# Reshaping a minibinder for NADH-quinone oxidoreductase subunit F

Our target is bacterial NADH-quinone oxidoreductase subunit F: MGTPFKDLREMAGGVSNGRKLKAVIPGGSSVPVLPGDIMMDCTMDYDSIAKAGSMLGSGAVIVMDETTDMVLTLRRIARFYFSESCGQCTPCREGTGWLYRMLNRIIDGQGLPEDITRLEEVSHKIEGRTICALGDAAAMPVWSFIKHYRHEFEYYVEHKRSIIENAA

We start from this 78-residue minibinder: RLRDSSGNKVAPFSVRDLDPESGRVIPFSVIPYFPASEHVTLATFRRRRRQFLRQNGFPNVEYLESDAQVERMLRLVN

This is the structural model for those sequences.
Amino acid sequence: MGTPFKDLREMAGGVSNGRKLKAVIPGGSSVPVLPGDIMMDCTMDYDSIAKAGSMLGSGAVIVMDETTDMVLTLRRIARFYFSESCGQCTPCREGTGWLYRMLNRIIDGQGLPEDITRLEEVSHKIEGRTICALGDAAAMPVWSFIKHYRHEFEYYVEHKRSIIENAA
Amino acid sequence: RLRDSSGNKVAPFSVRDLDPESGRVIPFSVIPYFPASEHVTLATFRRRRRQFLRQNGFPNVEYLESDAQVERMLRLVN
């Protein structure tokens, strides 16, 4: 049984300026994100993280607090996988490009409410349908970020800016 | 204990990714998690963390932690 995530975070020194834990990516950027409250009940082992709906990686855990813009973060990840697509698999190249461009529309204030649902649906259709693993890696962050932080995407669509007030 | 250049308390292992498309900062923390029994030097830890961030889409982040804090963490996990 692995170390409780709660203890790992405490050993690492807790939080900045009393900020609250928002999200954890327990593997690399290619795995589903978990809400902080769910992750606080996990141990750092494969079985516990899999039961919670993600995958344990090696080396490091990415931890986000309330000051992190989840939509902007997702675009950074989507840009990475779009740029890493080799172009040999048409569904992967077109799918990763579509995900990235749709996130751009939302962040730039041109998103529509149905775009969020379409992002989620397309990411599920990409997962498991590409020849290479890159498609799965690009899809899992998209649907998991939307599943758990949909209200931040909706805020961008409605207000044409980030819900995170200190973003510049 | 950790403070930025303005004196504000920051979480250990904090990084700041500058998003080039928006010019906005994406803050997060990268907490090391190593297999038991592996002995990791400060230099190896920093190299592995930079490699981890590059492989996961964050190639140019600002690191906000002190050497003493990283060394303290490494003693606990080594």

Let's get our bearings. The binder's second strand pairs with the target's strand at Val61 and Val63, its first strand reaches the target helix carrying Arg75 and Arg76, and its first helix rests by the target's Gly28 loop. Every structure and binding effect here is computed, not measured. Each mutant is built from, and compared with, the best design so far.

## 1. Arg54→Tyr + Gln55→Arg

Both original residues sit in the binder's first helix, grazing target Phe80. These changes strengthen predicted binding, so we keep them. The new side chains still only graze Phe80, while the binder's N-terminal loop gains contacts with target Thr3 and Met11. Nothing local explains the improvement.

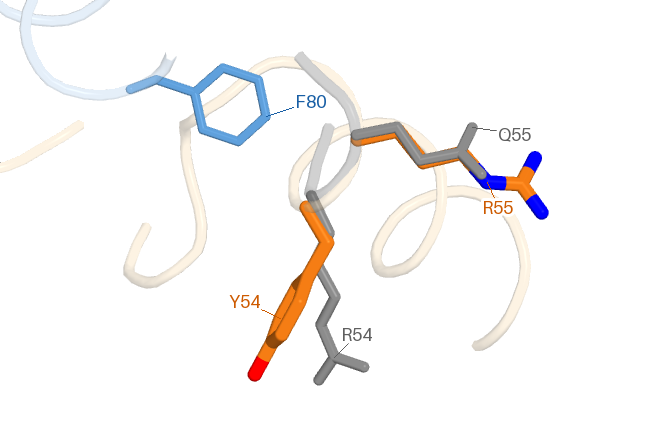
Arg54→Tyr + Gln55→Arg beside target Phe80, with old side chains gray, new ones orange and target residues blue. Throughout, dashed lines are the polar contacts of just the one model drawn; only those that persist from model to model count as bonds in the text.

## 2. Phe28→Glu + Ile31→Leu

In the second strand, Phe28 rests on target Ile62, and Ile31 on target Ala12 and Val63. This mutant is predicted to bind far worse. It finds no reliable pose; a charge against a greasy surface is a plausible cause, though leucine's different branching may also matter.

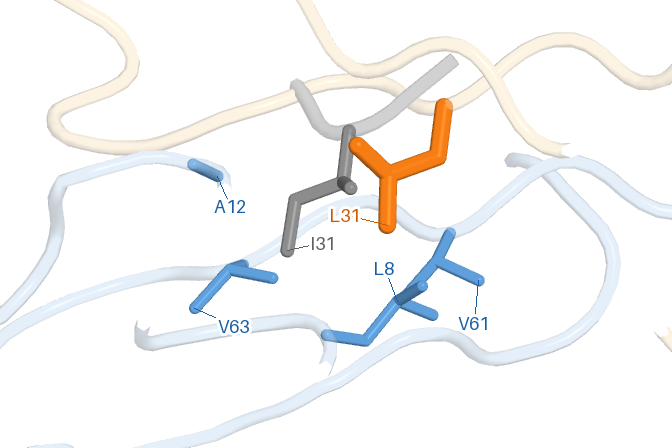
Ile31→Leu among target Leu8, Ala12, Val61 and Val63.

## 3. Arg1→Leu + Leu18→Gln + Ile31→Thr + Pro59→Gln

Of these four, only Ile31 makes close contact, against target Ala12 and Val63. According to the model, the changes decrease binding. Thr31 keeps the backbone hydrogen bond to target Val61 but loses the packing, suggesting that a small polar side chain fills this spot poorly. The other changes may contribute.

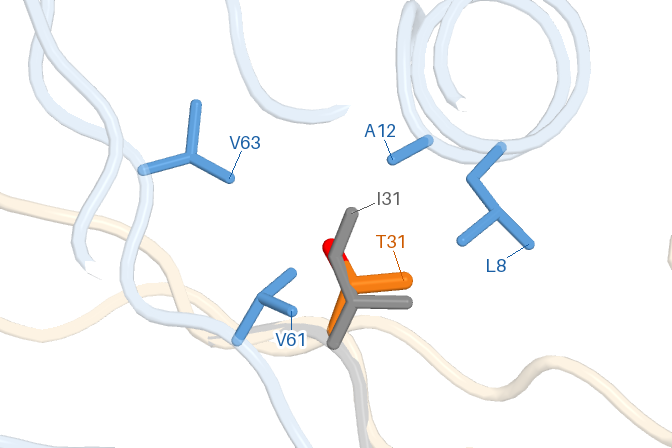
Ile31→Thr among target Leu8, Ala12, Val61 and Val63.

## 4. Leu18→Trp + Asp19→Phe

Now to the first strand, where Leu18 brushes target Arg76 and Asp19 forms salt bridges with target Arg75 and Arg76. With these changes in place, predicted binding is far weaker. Trp18's backbone bonds to Arg76, and Phe19 lies against the arginines but cannot balance their charge, which probably costs more than packing returns.

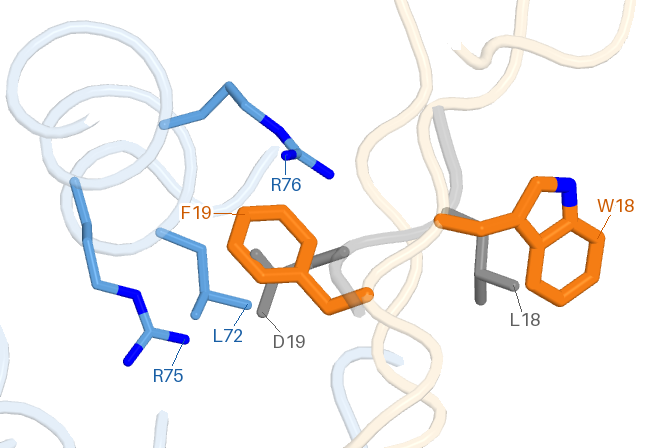
Leu18→Trp + Asp19→Phe beside target Leu72, Arg75 and Arg76.

## 5. Asn8→Glu + Ser22→Thr

Both sit in binder loops: Asn8 has no lasting contact, and Ser22 skims target Leu72 and Arg75. The computed affinity comes out ahead, so both changes stay. Glu8 remains free, and Thr22 also skims target Ile107. The benefit may be indirect, since binder Val10, Ile31 and Tyr33 gain packing.

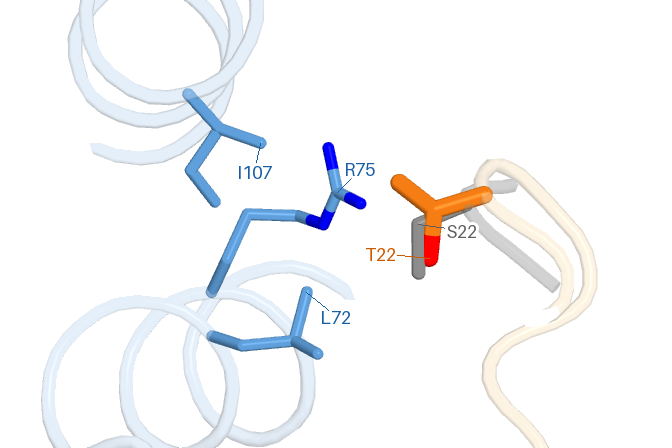
Ser22→Thr near target Leu72, Arg75 and Ile107.

## 6. Glu8→Asp + Val30→Ala + Ile31→Phe + Asn56→Pro

Glu8 and Val30 make little or no contact, but Ile31 nestles against target Ala12, Val61 and Val63, and Asn56 hydrogen-bonds to target Ser29. Predicted binding is far worse than for the best design so far. No dependable pose emerges. Phenylalanine may crowd the site, while proline lacks asparagine's side-chain amide and may distort the helix.

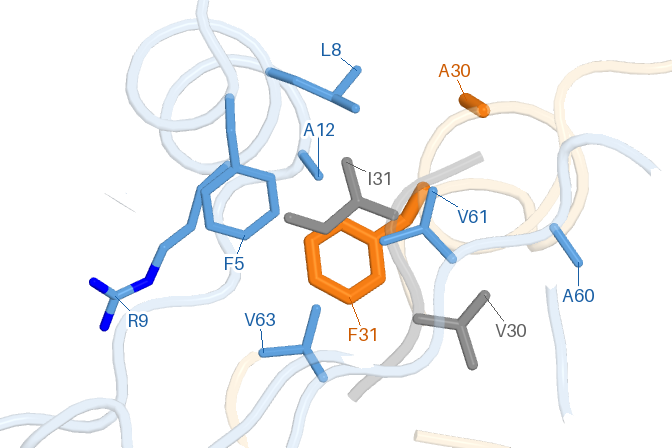
Val30→Ala + Ile31→Phe near target Leu8, Ala12, Ala60, Val61 and Val63.

## 7. Asp4→Ser + Tyr33→Leu

Loop residue Asp4 hydrogen-bonds to target Thr3, while Tyr33, in the second strand, lies against target Met44, Gly59 and Ala60. These changes leave predicted binding about as it is, and we set them aside. Ser4 still touches Thr3. Leu33 loses the ring's contacts, which seem dispensable, but keeps the backbone bond to Gly59.

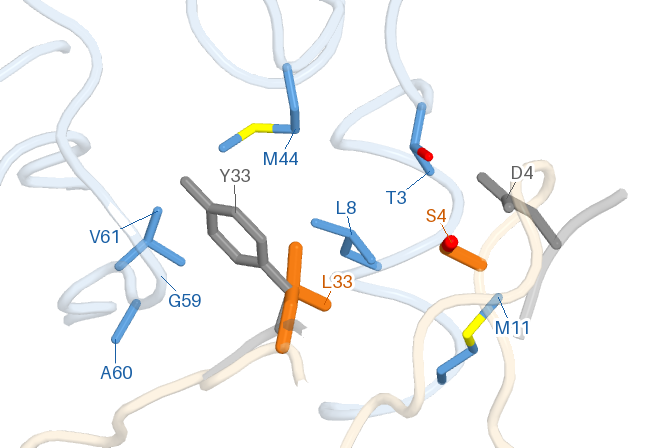
Asp4→Ser + Tyr33→Leu near target Thr3, Met44, Gly59 and Ala60.

## 8. Asp19→Lys + Pro20→Tyr

Asp19 pairs with target Arg75, and Pro20, in the adjoining loop, brushes target Arg76. This mutant is expected to bind far worse. Its placement is uncertain, but lysine facing arginines would likely be repelled, and losing proline may loosen the loop.

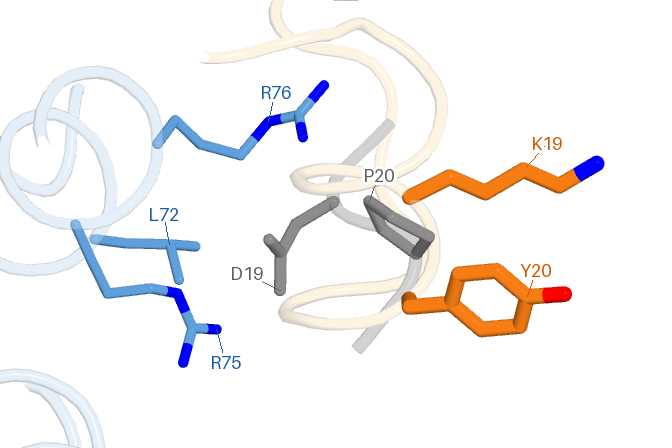
Asp19→Lys + Pro20→Tyr, laid onto the earlier pose, beside target Leu72, Arg75 and Arg76.

## 9. Glu21→Gln + Tyr33→Leu

Loop residue Glu21 forms a salt bridge with target Arg75 and a hydrogen bond with target Tyr100; Tyr33 leans on target Met44. In the model, the changes leave binding essentially unaffected, so neither stays. Gln21 hydrogen-bonds to target Arg75, Tyr100 and Asn104, perhaps offsetting the lost charge, while Leu33 reaches target Leu8.

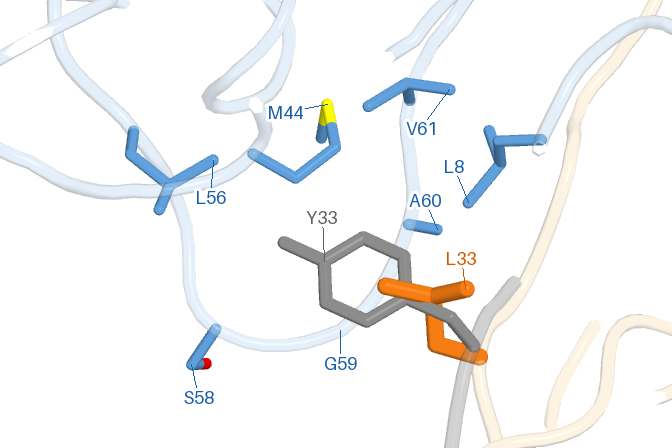
Tyr33→Leu near target Leu8, Met44, Gly59 and Ala60.

## 10. Glu21→Trp + Glu65→Trp

Glu21 again starts against target Arg75 and Tyr100, while Glu65, in another loop, has no steady partner. With both tryptophans in place, computed binding is far weaker. The model cannot place this binder reliably. A bulky ring may not suit the polar niche that accepted glutamine, though we cannot rule out Trp65.

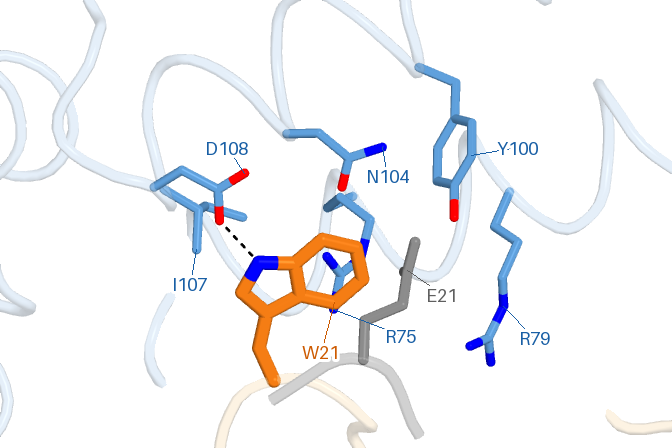
Glu21→Trp near target Arg75, Arg79, Tyr100 and Asn104.

## 11. Asp19→Trp + Ile26→Val

Asp19 pairs with target Arg75, and Ile26, in the second strand, fits against target Leu72, Thr73 and Arg76. The predicted affinity comes out far behind. Trp19 rests on Arg76 without a salt bridge, and the shorter Val26 scarcely reaches the surface. Both losses probably loosen the hold on this helix.

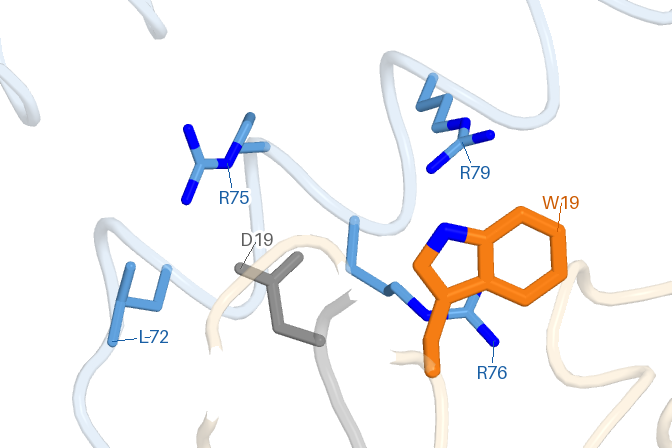
Asp19→Trp beside target Leu72, Arg75, Arg76 and Arg79.

## 12. Val10→Ile + Arg24→Leu + Val30→Met + Ile31→Trp

All four lie in the binder's strands. Val10 touches target Leu8 and Met11, Arg24 forms a salt bridge with target Asp69, and Val30 grazes the target strand that Ile31 presses against. Modelled binding is far worse than for the best design so far. With no trustworthy pose, we can only suspect the lost charge pair and an oversized Trp31.

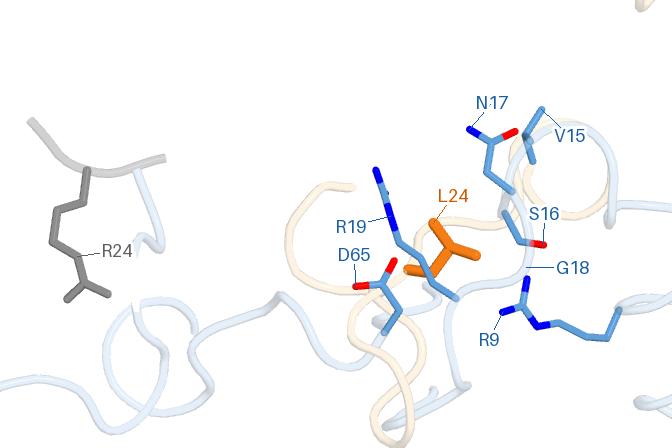
Arg24→Leu, laid onto the earlier pose, with target Arg9, Val15, Asn17, Arg19 and Asp65.

## 13. Ser29→Leu + Tyr33→Arg

Binder Ser29 and Tyr33 make backbone bonds to target Val63 and Gly59, respectively. These changes leave predicted binding about where it was, and are not kept. Leu29 retains its bond and adds packing against target Val15 and Val63; Arg33 loses its bond but touches target Leu8 and Met44. Gains and losses may cancel.

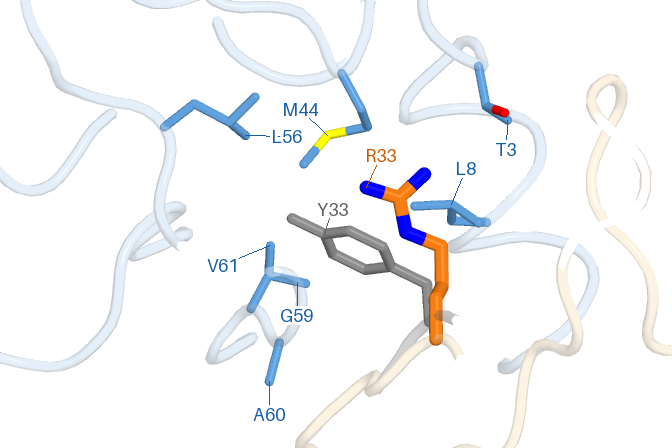
Tyr33→Arg near target Leu8, Met44 and Gly59.

## 14. Leu2→Tyr + Leu18→Ile + Pro27→Ala + Phe28→Tyr

Leu2 touches target Met11, Leu18 skims target Arg76, Pro27 sits on target Thr67 and Thr68, and Phe28 on target Ile62. This mutant is predicted to bind far worse. Tyr28 adds contact with target Met64, but Ala27 keeps only its backbone bond and Tyr2 hardly reaches Met11. Lost packing is a likely cause, though no single change is isolated.

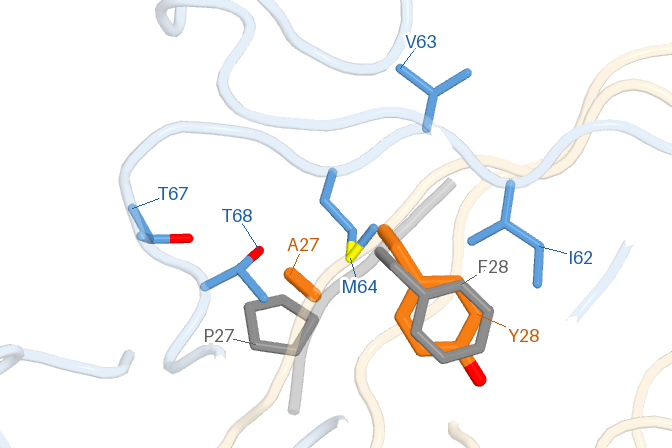
Pro27→Ala + Phe28→Tyr beside target Ile62, Met64, Thr67 and Thr68.

## 15. Val30→Trp + Phe52→Met + Arg55→Phe + Glu65→Ile

Phe52, in the first helix, covers target Ala60 and Ile62; the others make little or no contact. According to the model, these changes sharply decrease binding. No convincing pose remains. Losing the flat Phe52 ring could hurt, as could forcing tryptophan beside the paired strands.

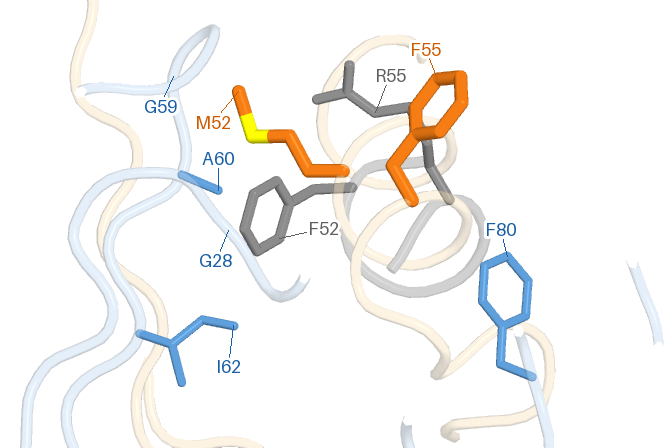
Phe52→Met + Arg55→Phe near target Gly28, Ala60, Ile62 and Phe80.

## 16. Glu8→Lys + Leu18→Phe

Glu8 has no steady partner, and Leu18 only brushes target Arg76. With these changes in place, predicted binding is far weaker. Binder Lys8 and Asp4 now meet target Arg19, Phe18 stays peripheral, and binder Val10 leaves target Leu8 and Met11. This suggests a shifted fit, but the contacts don't tell us why.

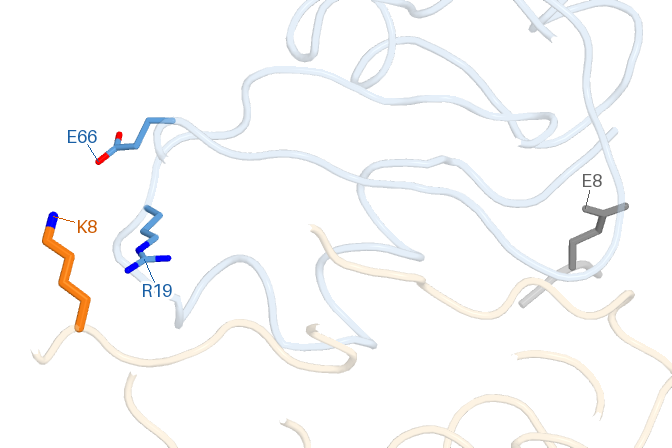
Glu8→Lys near target Arg19 and Glu66, with the old binder laid onto the new pose.

## 17. Asp4→Ser + Pro32→Leu + Tyr33→Leu + Tyr54→Arg

Asp4 bonds to target Thr3, and Tyr33 covers target Met44, Gly59 and Ala60. Pro32 grazes those last two, and Tyr54 target Phe80. The computed affinity comes out ahead, and we keep all four changes. Ser4 holds Thr3, Leu33 holds Gly59, and binder Arg48 gains a hydrogen bond to the Gly59 backbone. Since Asp4→Ser + Tyr33→Leu came out even earlier, the gain probably involves one or both of the other changes.

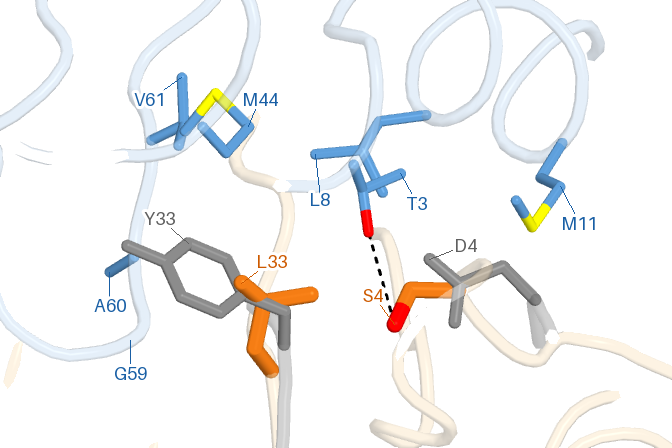
Asp4→Ser + Tyr33→Leu near target Thr3, Met44, Gly59 and Ala60.

## 18. Phe13→Leu + Phe52→Leu

Phe13, in the first strand, skims target Val15, while Phe52 covers target Gly28, Ala60 and Ile62. Predicted binding is worse than for the best design so far. Leu13 still skims Val15, but Leu52 loses the packing, and binder Arg48 its hydrogen bond. Leucine seems too small to replace the Phe52 ring, although Leu13 may contribute.

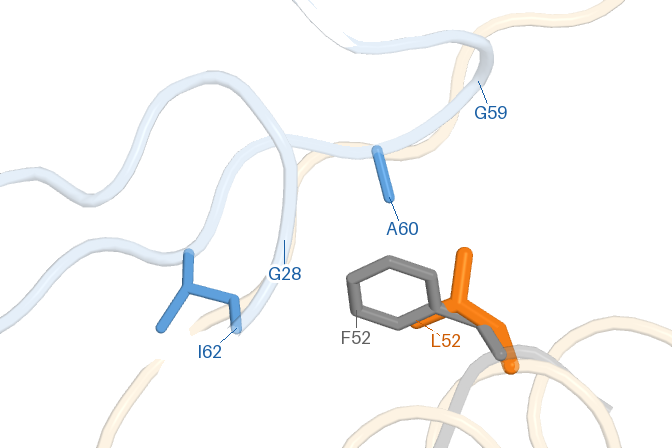
Phe52→Leu near target Gly28, Gly59, Ala60 and Ile62.

## What this target wants from a binder

Our best design is mutant 17, predicted to bind far better than the start, with a confidently modelled interface. It carries Asp4→Ser + Asn8→Glu + Ser22→Thr + Pro32→Leu + Tyr33→Leu + Gln55→Arg, with position 54 back to arginine.

Here is its sequence: RLRSSSGEKVAPFSVRDLDPETGRVIPFSVILLFPASEHVTLATFRRRRRQFLRRNGFPNVEYLESDAQVERMLRLVN

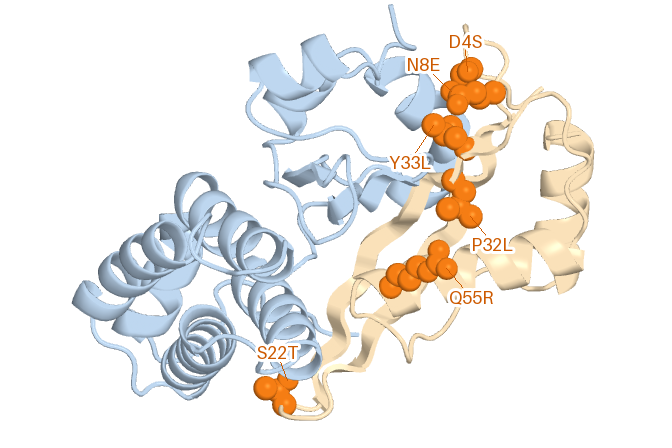
The final complex, with the target pale blue, the binder pale orange and side chains that differ from the start as orange spheres.

So what do the predictions favor? Changes always came in groups, so the lessons about single positions are inferences. First, they favor a binder strand paired with the target's backbone and backed by well-fitted hydrophobic side chains: Ile26, Pro27, Phe28 and Ile31, with the Phe52 ring alongside.

Second, they favor complementary polar groups: an acid at binder position 19 facing target Arg75, glutamate or glutamine at 21, Arg24 facing target Asp69, and Asn56 bonding to target Ser29. Binder positions 4, 29 and 33 appear more forgiving, and the predicted gains come from the edges of the interface.

Finally, the predictions argue against a positive charge or aromatic ring at binder position 19, bulk at 21, charge at 28, and shrinking or reshaping the hydrophobic side chains. Take care with binder Leu18 and Val30 as well: they hardly touch the target, yet every mutant that changes either is predicted to bind worse.